A binder for the putative plasmid stabilisation system protein of Acetobacteraceae faces a surface of mixed chemistry. Its helices and strands place leucine, methionine and tyrosine among many charged side chains, so an antibody must cover nonpolar atoms without stripping water from charges it cannot satisfy. All structures and changes in binding described here are computed, and none is confirmed by measurement.

The target sequence is: MELIYEPAALRDLKGLPKADAKRIMEALRLVVDRYPQRQSFVTEMQGAPGYWRLRKGDWRAIYRQTGTTIEVIRIGKRGEIYE

The starting antibody Fv is: VH: EVQLVESGGGLVQPGGSLRLSCAASGFTFSKQYMNWVRQAPGKGLEWVGEITSKPNSYTTHYAESVKGRFTISRDDSKNSLYLQMNSLKTEDTAVYYCARLVLVYSIKKNEGYTEMPWGQGTTVTVSS VL: DIVMTQTPLSLSVTPGQPASISCKSSQSLVLAGWLTILNWVLQKPGQSPQRLIYEASKRFSGVPDRFSGSGSGTDFTLKISRVEAEDVGVYYCMQILQLLTFGQGTKLEIK

Here is the predicted structure of the unmutated complex.
């Protein structure tokens, strides 16, 4: 299971407080490390097969899962990155 | 094997237009951010612009020196990247490279891996 | 935009001697307190750029161990312990944390 960050997600992370960025990255690592166990803080997005939302406090990450790859697309505050 | 092949370069007069293409193979093109980078004769590397993936709505960004004159597009069904260059100036003379941007985070090594494969380039000459 | 500044811009080295190239970024290239996103590339005469170093200090496969990278935050260094004729070319640092930017390049020549 590979974890890939798209450049937009890296840019989003740079804009976060360091502690929050670390928490989001650690949560994403746990998703990969514990695969195929589904973590309680992720939900598959309705109407978008293979797309997932990760929740940590007020922060959200959108990622795409295909085969053995998890691709982080965007990271931002609740309500700002759903679309 | 990853391959990026640029084409469409040539000689053009100032004020003219030219369209560059980049044919991609050996990877899943539709997932990648793609970039154009150029190098004027005897000069360093200069980023021209980027186009994002479908999940990010194919958003484009451009260097200030080309903004409003150049347009990046892609056709994921043909694994192709394009650069439409309008209102060309002599300072646009350069070798143009397409490049894909990859970041792979290795869980086992707890480290990031970045890769930016380059094409061979295509030459654009803008002169009277 | 993150500005990348290299010094020196030109370097002439006797074969077998060490070389050192500095790169400074206008903003920190460290993500989440530990991940450094800084690459070095080499462009040999007449060729496309080729990869050398990622994550500031890690060599790509096939890169000789005489190349080493170091630094964190905003200050980075590429060192060649013993320069060989094949090392001639222009060295660039680059970052991807924002829109892609390159240093000005450091031309390495053999004297």
């Amino acid at each position: 299971m590979e974890l890939i960050y798209e450049p937009a997600a890296l840019r989003d992370l740079k804009g976060l407080p360091k502690a929050d960025a670390k928490r989001i990255m650690e949560a994403l690592r746990l998703v990969v490390d514990r695969y195929p166990q589904r973590q309680s803080f992720v939900t598959e997005m309705q109407g978008a097969p293979g797309y997932w939302r990760l929740r940590k406090g007020d922060w959200r990450a959108i990622y795409r899962q295909t085969g053995t790859t998890i691709e982080v697309i965007r990271i931002g505050k609740r309500g700002e990155i759903y679309e | 094997e990853v391959q990026l092949v640029e084409s469409g370069g040539g000689l053009v007069q100032p004020g003219g237009s030219l369209r560059l293409s980049c044919a991609a193979s050996g990877f899943t093109f539709s997932k990648q951010y793609m970039n154009w980078v150029r190098q004027a004769p005897g000069k360093g590397l200069e980023w021209v612009g980027e186009i994002t993936s479908k999940p990010n709505s194919y958003t484009t960004h451009y260097a200030e020196s080309v903004k409003g004159r150049f347009t990046i597009s892609r056709d994921d069904s043909k694994n192709s990247l394009y650069l439409q260059m309008n209102s060309l100036k002599t300072e646009d003379t350069a070798v143009y490279y397409c490049a894909r941007l990859v970041l792979v985070y290795s869980i086992k090594k707890n480290e990031g891996y970045t890769e930016m494969p380059w094409g061979q380039g295509t030459t654009v000459t803008v002169s009277s | 935009d993150i500005v990348m500044t290299q010094t020196p811009l030109s370097l002439s080295v006797t074969p077998g001697q060490p070389a050192s190239i500095s790169c400074k970024s206008s903003q920190s290239l460290v993500l989440a307190g530990w991940l450094t996103i800084l690459n070095w590339v080499l462009q040999k005469p007449g060729q496309s750029p080729q990869r050398l170093i990622y994550e500031a200090s890690k060599r790509f496969s096939g890169v000789p161990d005489r190349f080493s990278g170091s630094g964190s935050g905003t200050d980075f260094t590429l060192k060649i312990s013993r320069v060989e004729a094949e090392d001639v070319g222009v060295y660039y640092c680059m970052q991807i944390l924002q829109l892609l930017t390159f240093g000005q390049g450091t031309k390495l020549e053999i004297k």

Numbering is sequential along each chain and follows no antibody scheme. Residues without a heavy-chain or light-chain label belong to the target. Each variant is compared with the working design, the best so far.

The first variant carries heavy-chain K31S in CDR-H1, where the lysine lies against target R64. All told, it is predicted to bind more strongly. The serine hydrogen bonds to E71, and heavy-chain I107 gains contact with D33. Trading a close approach of positive side chains for a hydrogen bond probably explains the gain. This variant becomes the working design.

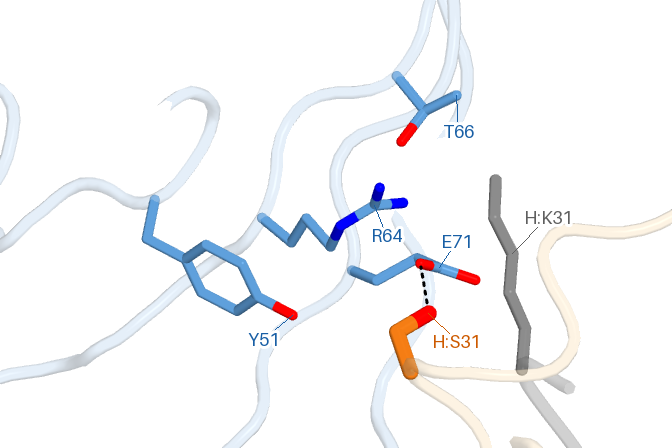
Heavy-chain K31S is shown with the old side chain gray, the new one orange, and target Y51, R64, T66 and E71 blue. The close-ups each come from a single predicted structure, whose polar contacts are dashed; the discussion ignores those that don't recur across predictions.

Heavy-chain R100N replaces a CDR-H3 arginine that only grazes target I4 and E71. With this swap, the antibody is expected to bind much less strongly. The complex cannot be modelled with confidence, so no new contacts explain the loss. The arginine may support the loop's shape or complement the charge of E71, and it stays.

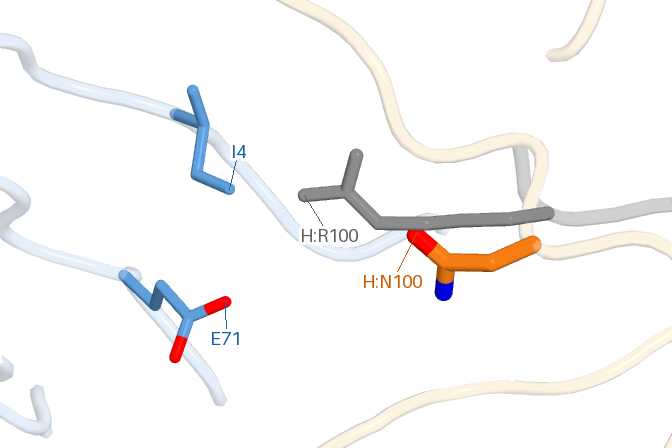
Heavy-chain R100N is shown with target I4 and E71.

Light-chain L31F alters a CDR-L1 leucine nestled against target L13, K14 and M25. Predicted binding drops sharply, and no reliable bound arrangement emerges. A larger, rigid ring plausibly cannot fit where the branched leucine meets these helical residues. The working design keeps leucine.

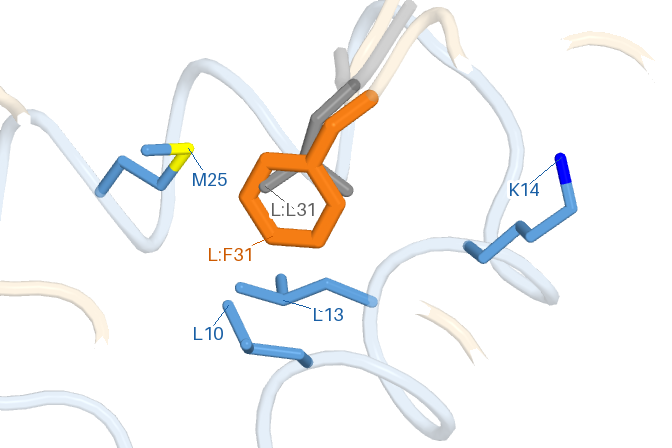
Light-chain L31F is shown with target L10, L13, K14 and M25.

Heavy-chain Y33L replaces a CDR-H1 tyrosine resting on target P7 and A8. Computationally, this variant compares favorably with the working design. Leucine retains the contact with P7, and its backbone hydrogen bonds to E6. Heavy-chain N56 gains a hydrogen bond to the backbone of I73, while heavy-chain Y105 loses its packing against Y5. The smaller side chain may let the neighboring loops settle closer to the target. The swap is carried forward.

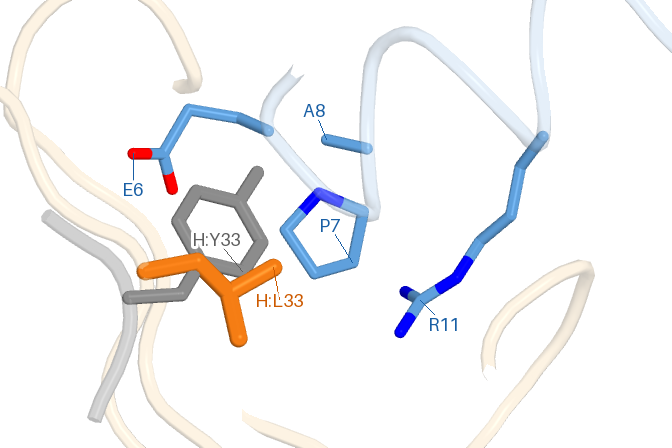
Heavy-chain Y33L is shown with target E6, P7, A8 and R11.

Heavy-chain G112Y adds a side chain in CDR-H3, where glycine makes no lasting contact with the target. Following this swap, the antibody is predicted to bind more tightly. The tyrosine lies against M25 and hydrogen bonds to R29. Elsewhere, heavy-chain S30 bonds to R64 as heavy-chain T28 leaves it, and heavy-chain I107 exchanges contact with R29 for M1. Tyrosine seems suited to this mixed patch, offering a ring to methionine and a polar group to arginine. It joins the working design.

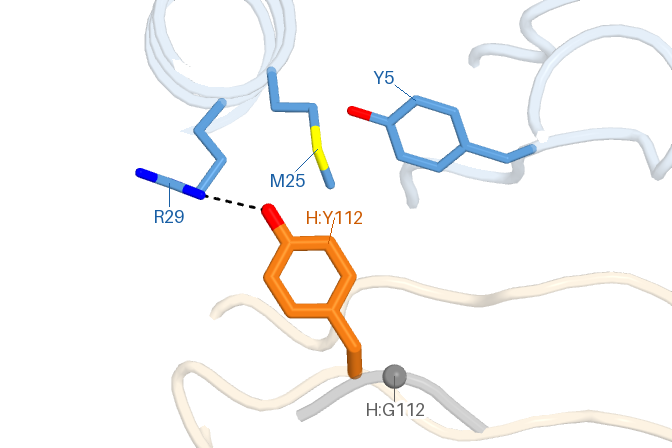
Heavy-chain G112Y is shown with target Y5, M25 and R29.

Heavy-chain S53D puts an acid in CDR-H2, where serine brushes target I73. Against the working design, it likely ties on predicted binding. The aspartate sits near the similarly charged E6, while heavy-chain N56 gains hydrogen bonds to E6 and R74. Repulsion and new bonding may cancel, and serine stays.

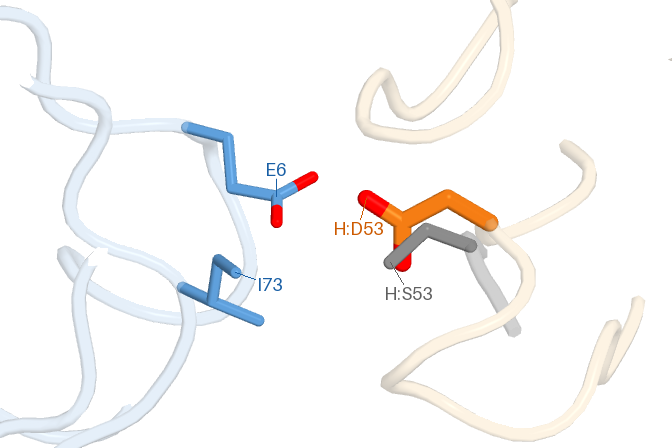
Heavy-chain S53D is shown with target E6 and I73.

Light-chain S28K changes a CDR-L1 serine whose backbone hydrogen bonds to target K14. Overall, the variant binds no differently in the model. The bond disappears and the lysine only skims K14, which suggests that this contact contributes little. The swap is not kept.

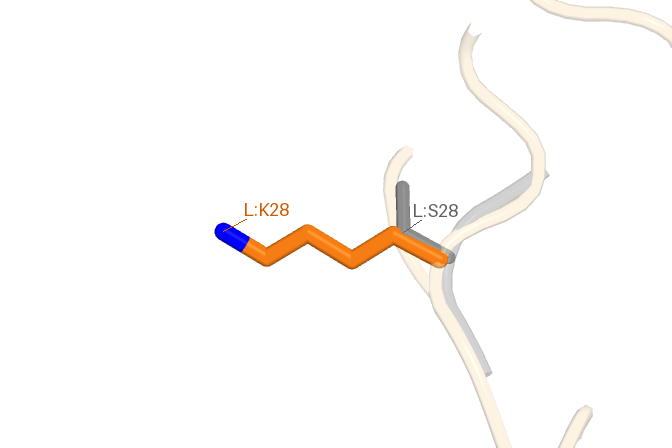
Light-chain S28K is shown with no target residue near enough to draw.

Heavy-chain L101F enlarges a CDR-H3 leucine in marginal contact with target P7. So edited, the antibody is expected to bind just as strongly. Phenylalanine makes the same glancing contact, so its added surface probably goes unused. Leucine remains.

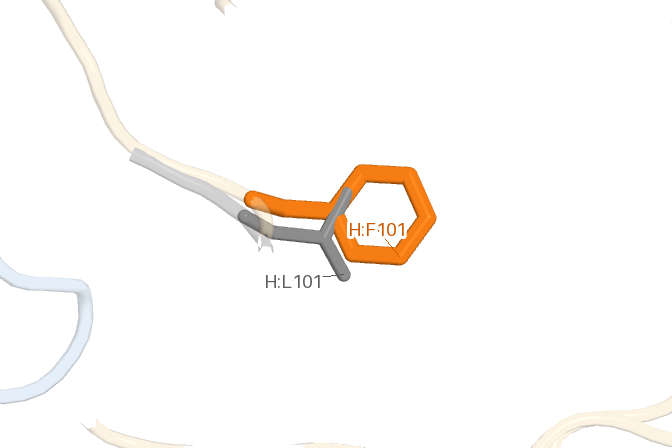
Heavy-chain L101F is shown with no target residue within drawing range.

Light-chain Q98G removes a CDR-L3 side chain that, in the working design, lightly touches target R11 and K14. Predicted binding stays level. The glycine hydrogen bonds to R11 through its backbone, as glutamine does in the starting design, so the side chain appears dispensable. The working design is unchanged.

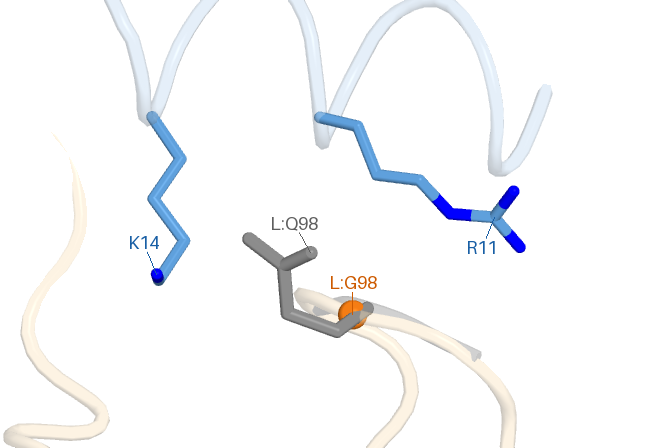
Light-chain Q98G is shown with target R11 and K14.

Heavy-chain Y112K replaces the tyrosine that covers target M25 and bonds to R29. Computationally, this variant compares very unfavorably with the working design. Both contacts vanish, and a positive charge now sits beside R29. Lost packing and repulsion probably outweigh the hydrogen bonds gained from heavy-chain Y105 to R29 and from the light-chain Q98 backbone to R11. Tyrosine stays.

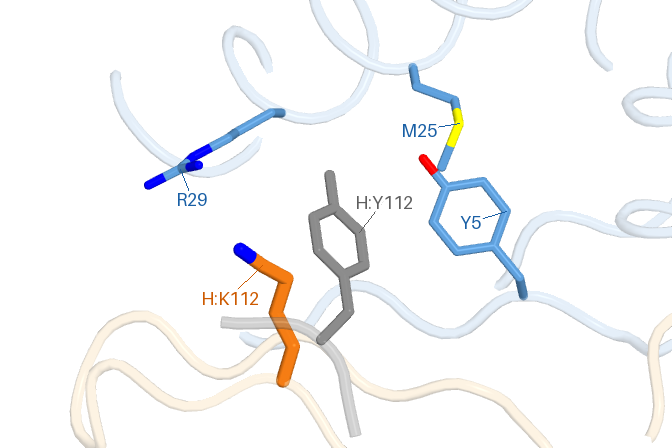
Heavy-chain Y112K is shown with target Y5, M25 and R29.

Heavy-chain Y112Q puts a neutral amide in place of the same tyrosine beside M25 and R29. Following this swap, the antibody is predicted to bind far less tightly. Glutamine still hydrogen bonds to R29 but loses the packing against M25. Heavy-chain Y105 gains contact with D33 and the light-chain Q98 backbone bonds to R11, without making up the loss. A hydrogen bond alone apparently cannot stand in for the ring, and the swap is rejected.

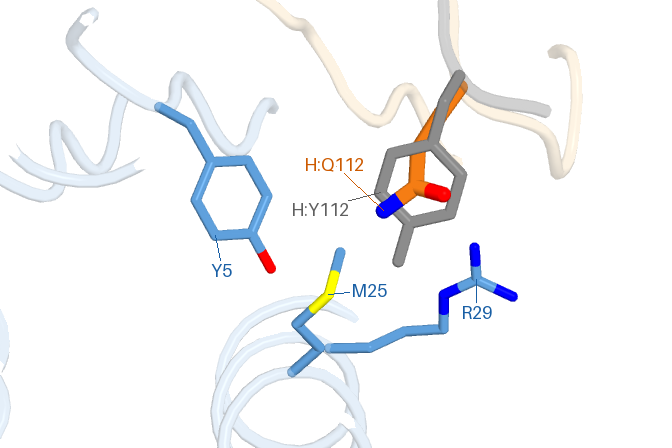
Heavy-chain Y112Q is shown with target Y5, M25 and R29.

Heavy-chain S53A removes the hydroxyl from the serine bordering target I73. In the prediction, it likely ties with the working design. Alanine grazes E6, heavy-chain L33 gains packing against E6, and heavy-chain N56 bonds to R74. Together with the aspartate result, this suggests that little depends on the hydroxyl. The swap is not adopted.

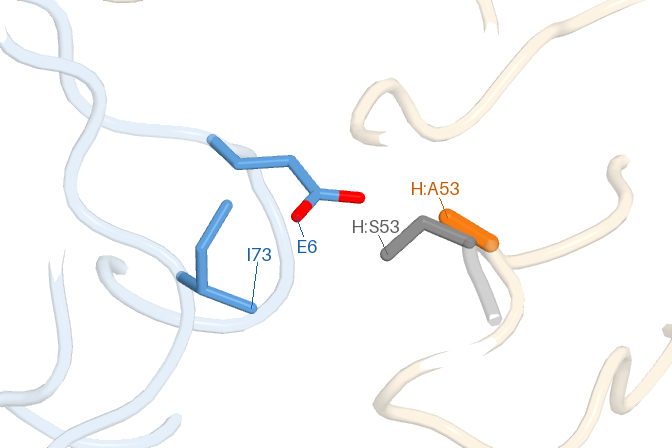
Heavy-chain S53A is shown with target E6 and I73.

Heavy-chain Y112L substitutes an aliphatic side chain for the tyrosine contacting M25 and R29. All told, the variant is predicted to bind more weakly. Leucine loses both partners and leans on Y5 instead. Heavy-chain Y105 bonds to R29, and both it and heavy-chain I107 reach D33, though the latter loses M1. Retaining some nonpolar packing may explain why leucine costs less than lysine or glutamine. The working design keeps tyrosine.

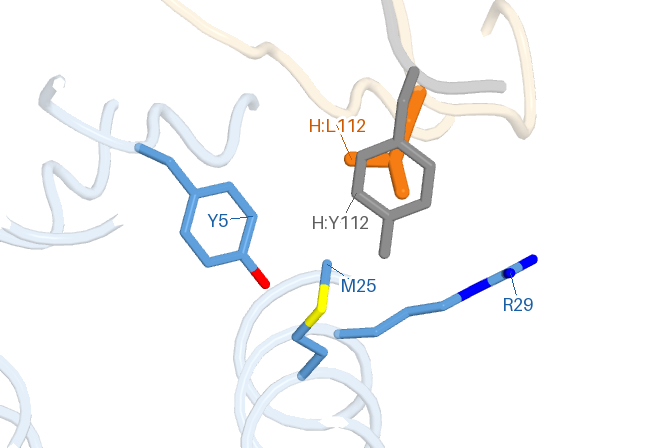
Heavy-chain Y112L is shown with target Y5, M25 and R29.

Heavy-chain Q32Y replaces a CDR-H1 glutamine that hydrogen bonds to target E71. With this swap, the antibody is expected to bind about as strongly. Tyrosine gives up the bond for faint contacts with I4, E6, T69 and E71. Heavy-chain S31 bonds to R64 and heavy-chain L101 settles against P7, perhaps compensating. Glutamine is retained.

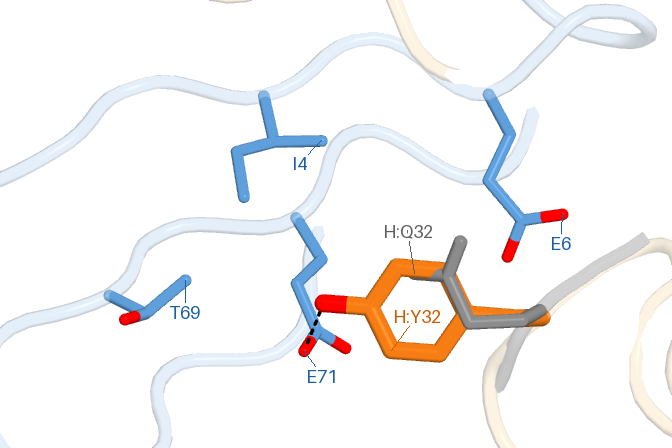
Heavy-chain Q32Y is shown with target I4, E6, T69 and E71.

Heavy-chain L33N exchanges the leucine on target P7 for a polar residue of similar size. Modelled binding holds steady. Asparagine also rests on P7, and its backbone bonds to E6. Heavy-chain L101 gains packing against P7, while heavy-chain S30 loses its bond to R64. Since asparagine matches leucine and leucine beats tyrosine, size may matter more than polarity here. Leucine stays.

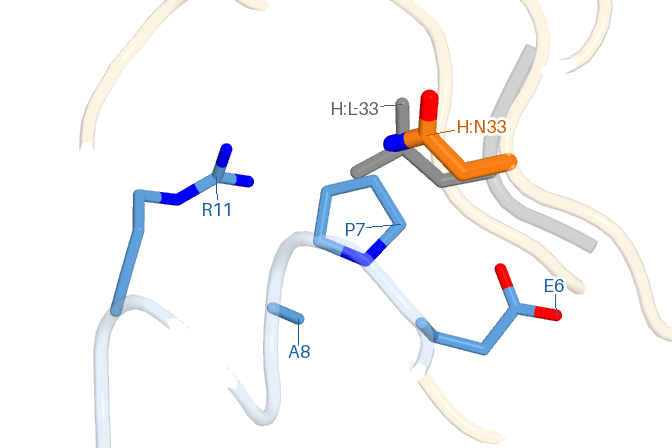
Heavy-chain L33N is shown with target E6, P7, A8 and R11.

Light-chain L31W places an indole where leucine meets target L13, K14 and M25. Computationally, the variant fares much worse than the working design. Tryptophan keeps those partners, adds Y5 and L10, and hydrogen bonds to the L10 backbone. Heavy-chain T28 also gains contact with R64, and the light-chain Q98 backbone bonds to R11. However, light-chain A32 loses A21 and K22, and light-chain W34 loses K22. The bulky ring probably pushes the rest of CDR-L1 off the helix, consistent with the poor result for phenylalanine. Extra contacts at one residue need not help the whole interface, and the swap is rejected.

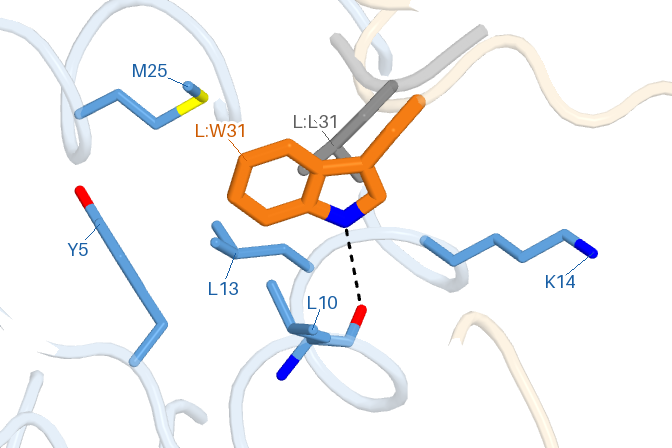
Light-chain L31W is shown with target Y5, L10, L13, K14 and M25.

The best design combines heavy-chain K31S, heavy-chain Y33L and heavy-chain G112Y. It is predicted to bind far more strongly than the starting antibody, through a confidently modelled interface.

Its sequence is: VH: EVQLVESGGGLVQPGGSLRLSCAASGFTFSSQLMNWVRQAPGKGLEWVGEITSKPNSYTTHYAESVKGRFTISRDDSKNSLYLQMNSLKTEDTAVYYCARLVLVYSIKKNEYYTEMPWGQGTTVTVSS VL: DIVMTQTPLSLSVTPGQPASISCKSSQSLVLAGWLTILNWVLQKPGQSPQRLIYEASKRFSGVPDRFSGSGSGTDFTLKISRVEAEDVGVYYCMQILQLLTFGQGTKLEIK

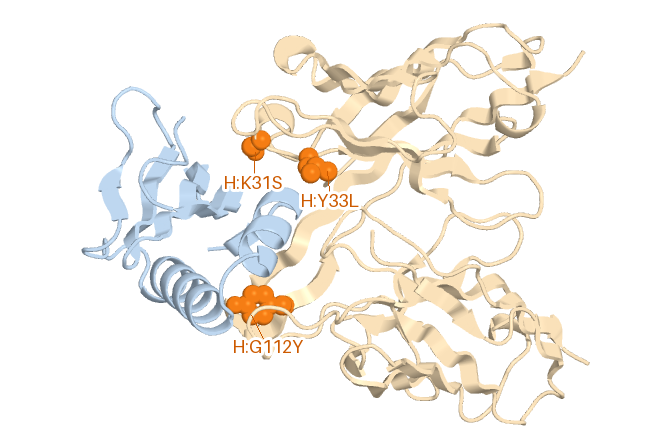
The whole final complex is shown with the target pale blue, the antibody pale orange, and the side chains that differ from the start as orange spheres.

The predictions favor a CDR-H3 that pairs with the target's first strand, with backbone hydrogen bonds from heavy-chain L103 to Y5 and from heavy-chain Y105 to L3. Around it, heavy-chain I107 covers M1 and V32, light-chain I96 meets L10, and heavy-chain E50 forms a salt bridge with R11, although no swap tests these positions.

Among the tested positions, the predictions favor tyrosine at heavy-chain 112 to engage both M25 and R29, a small polar serine at heavy-chain 31 facing E71, and a medium-sized residue at heavy-chain 33 against P7. They also favor keeping leucine at light-chain 31 and, despite its sparse contacts, arginine at heavy-chain 100. Heavy-chain positions 32, 53 and 101 and light-chain positions 28 and 98 tolerate the swaps tried. The choices they disfavor are lysine beside target R29 or R64, loss of the ring over M25, and aromatic bulk at light-chain 31 or heavy-chain 33.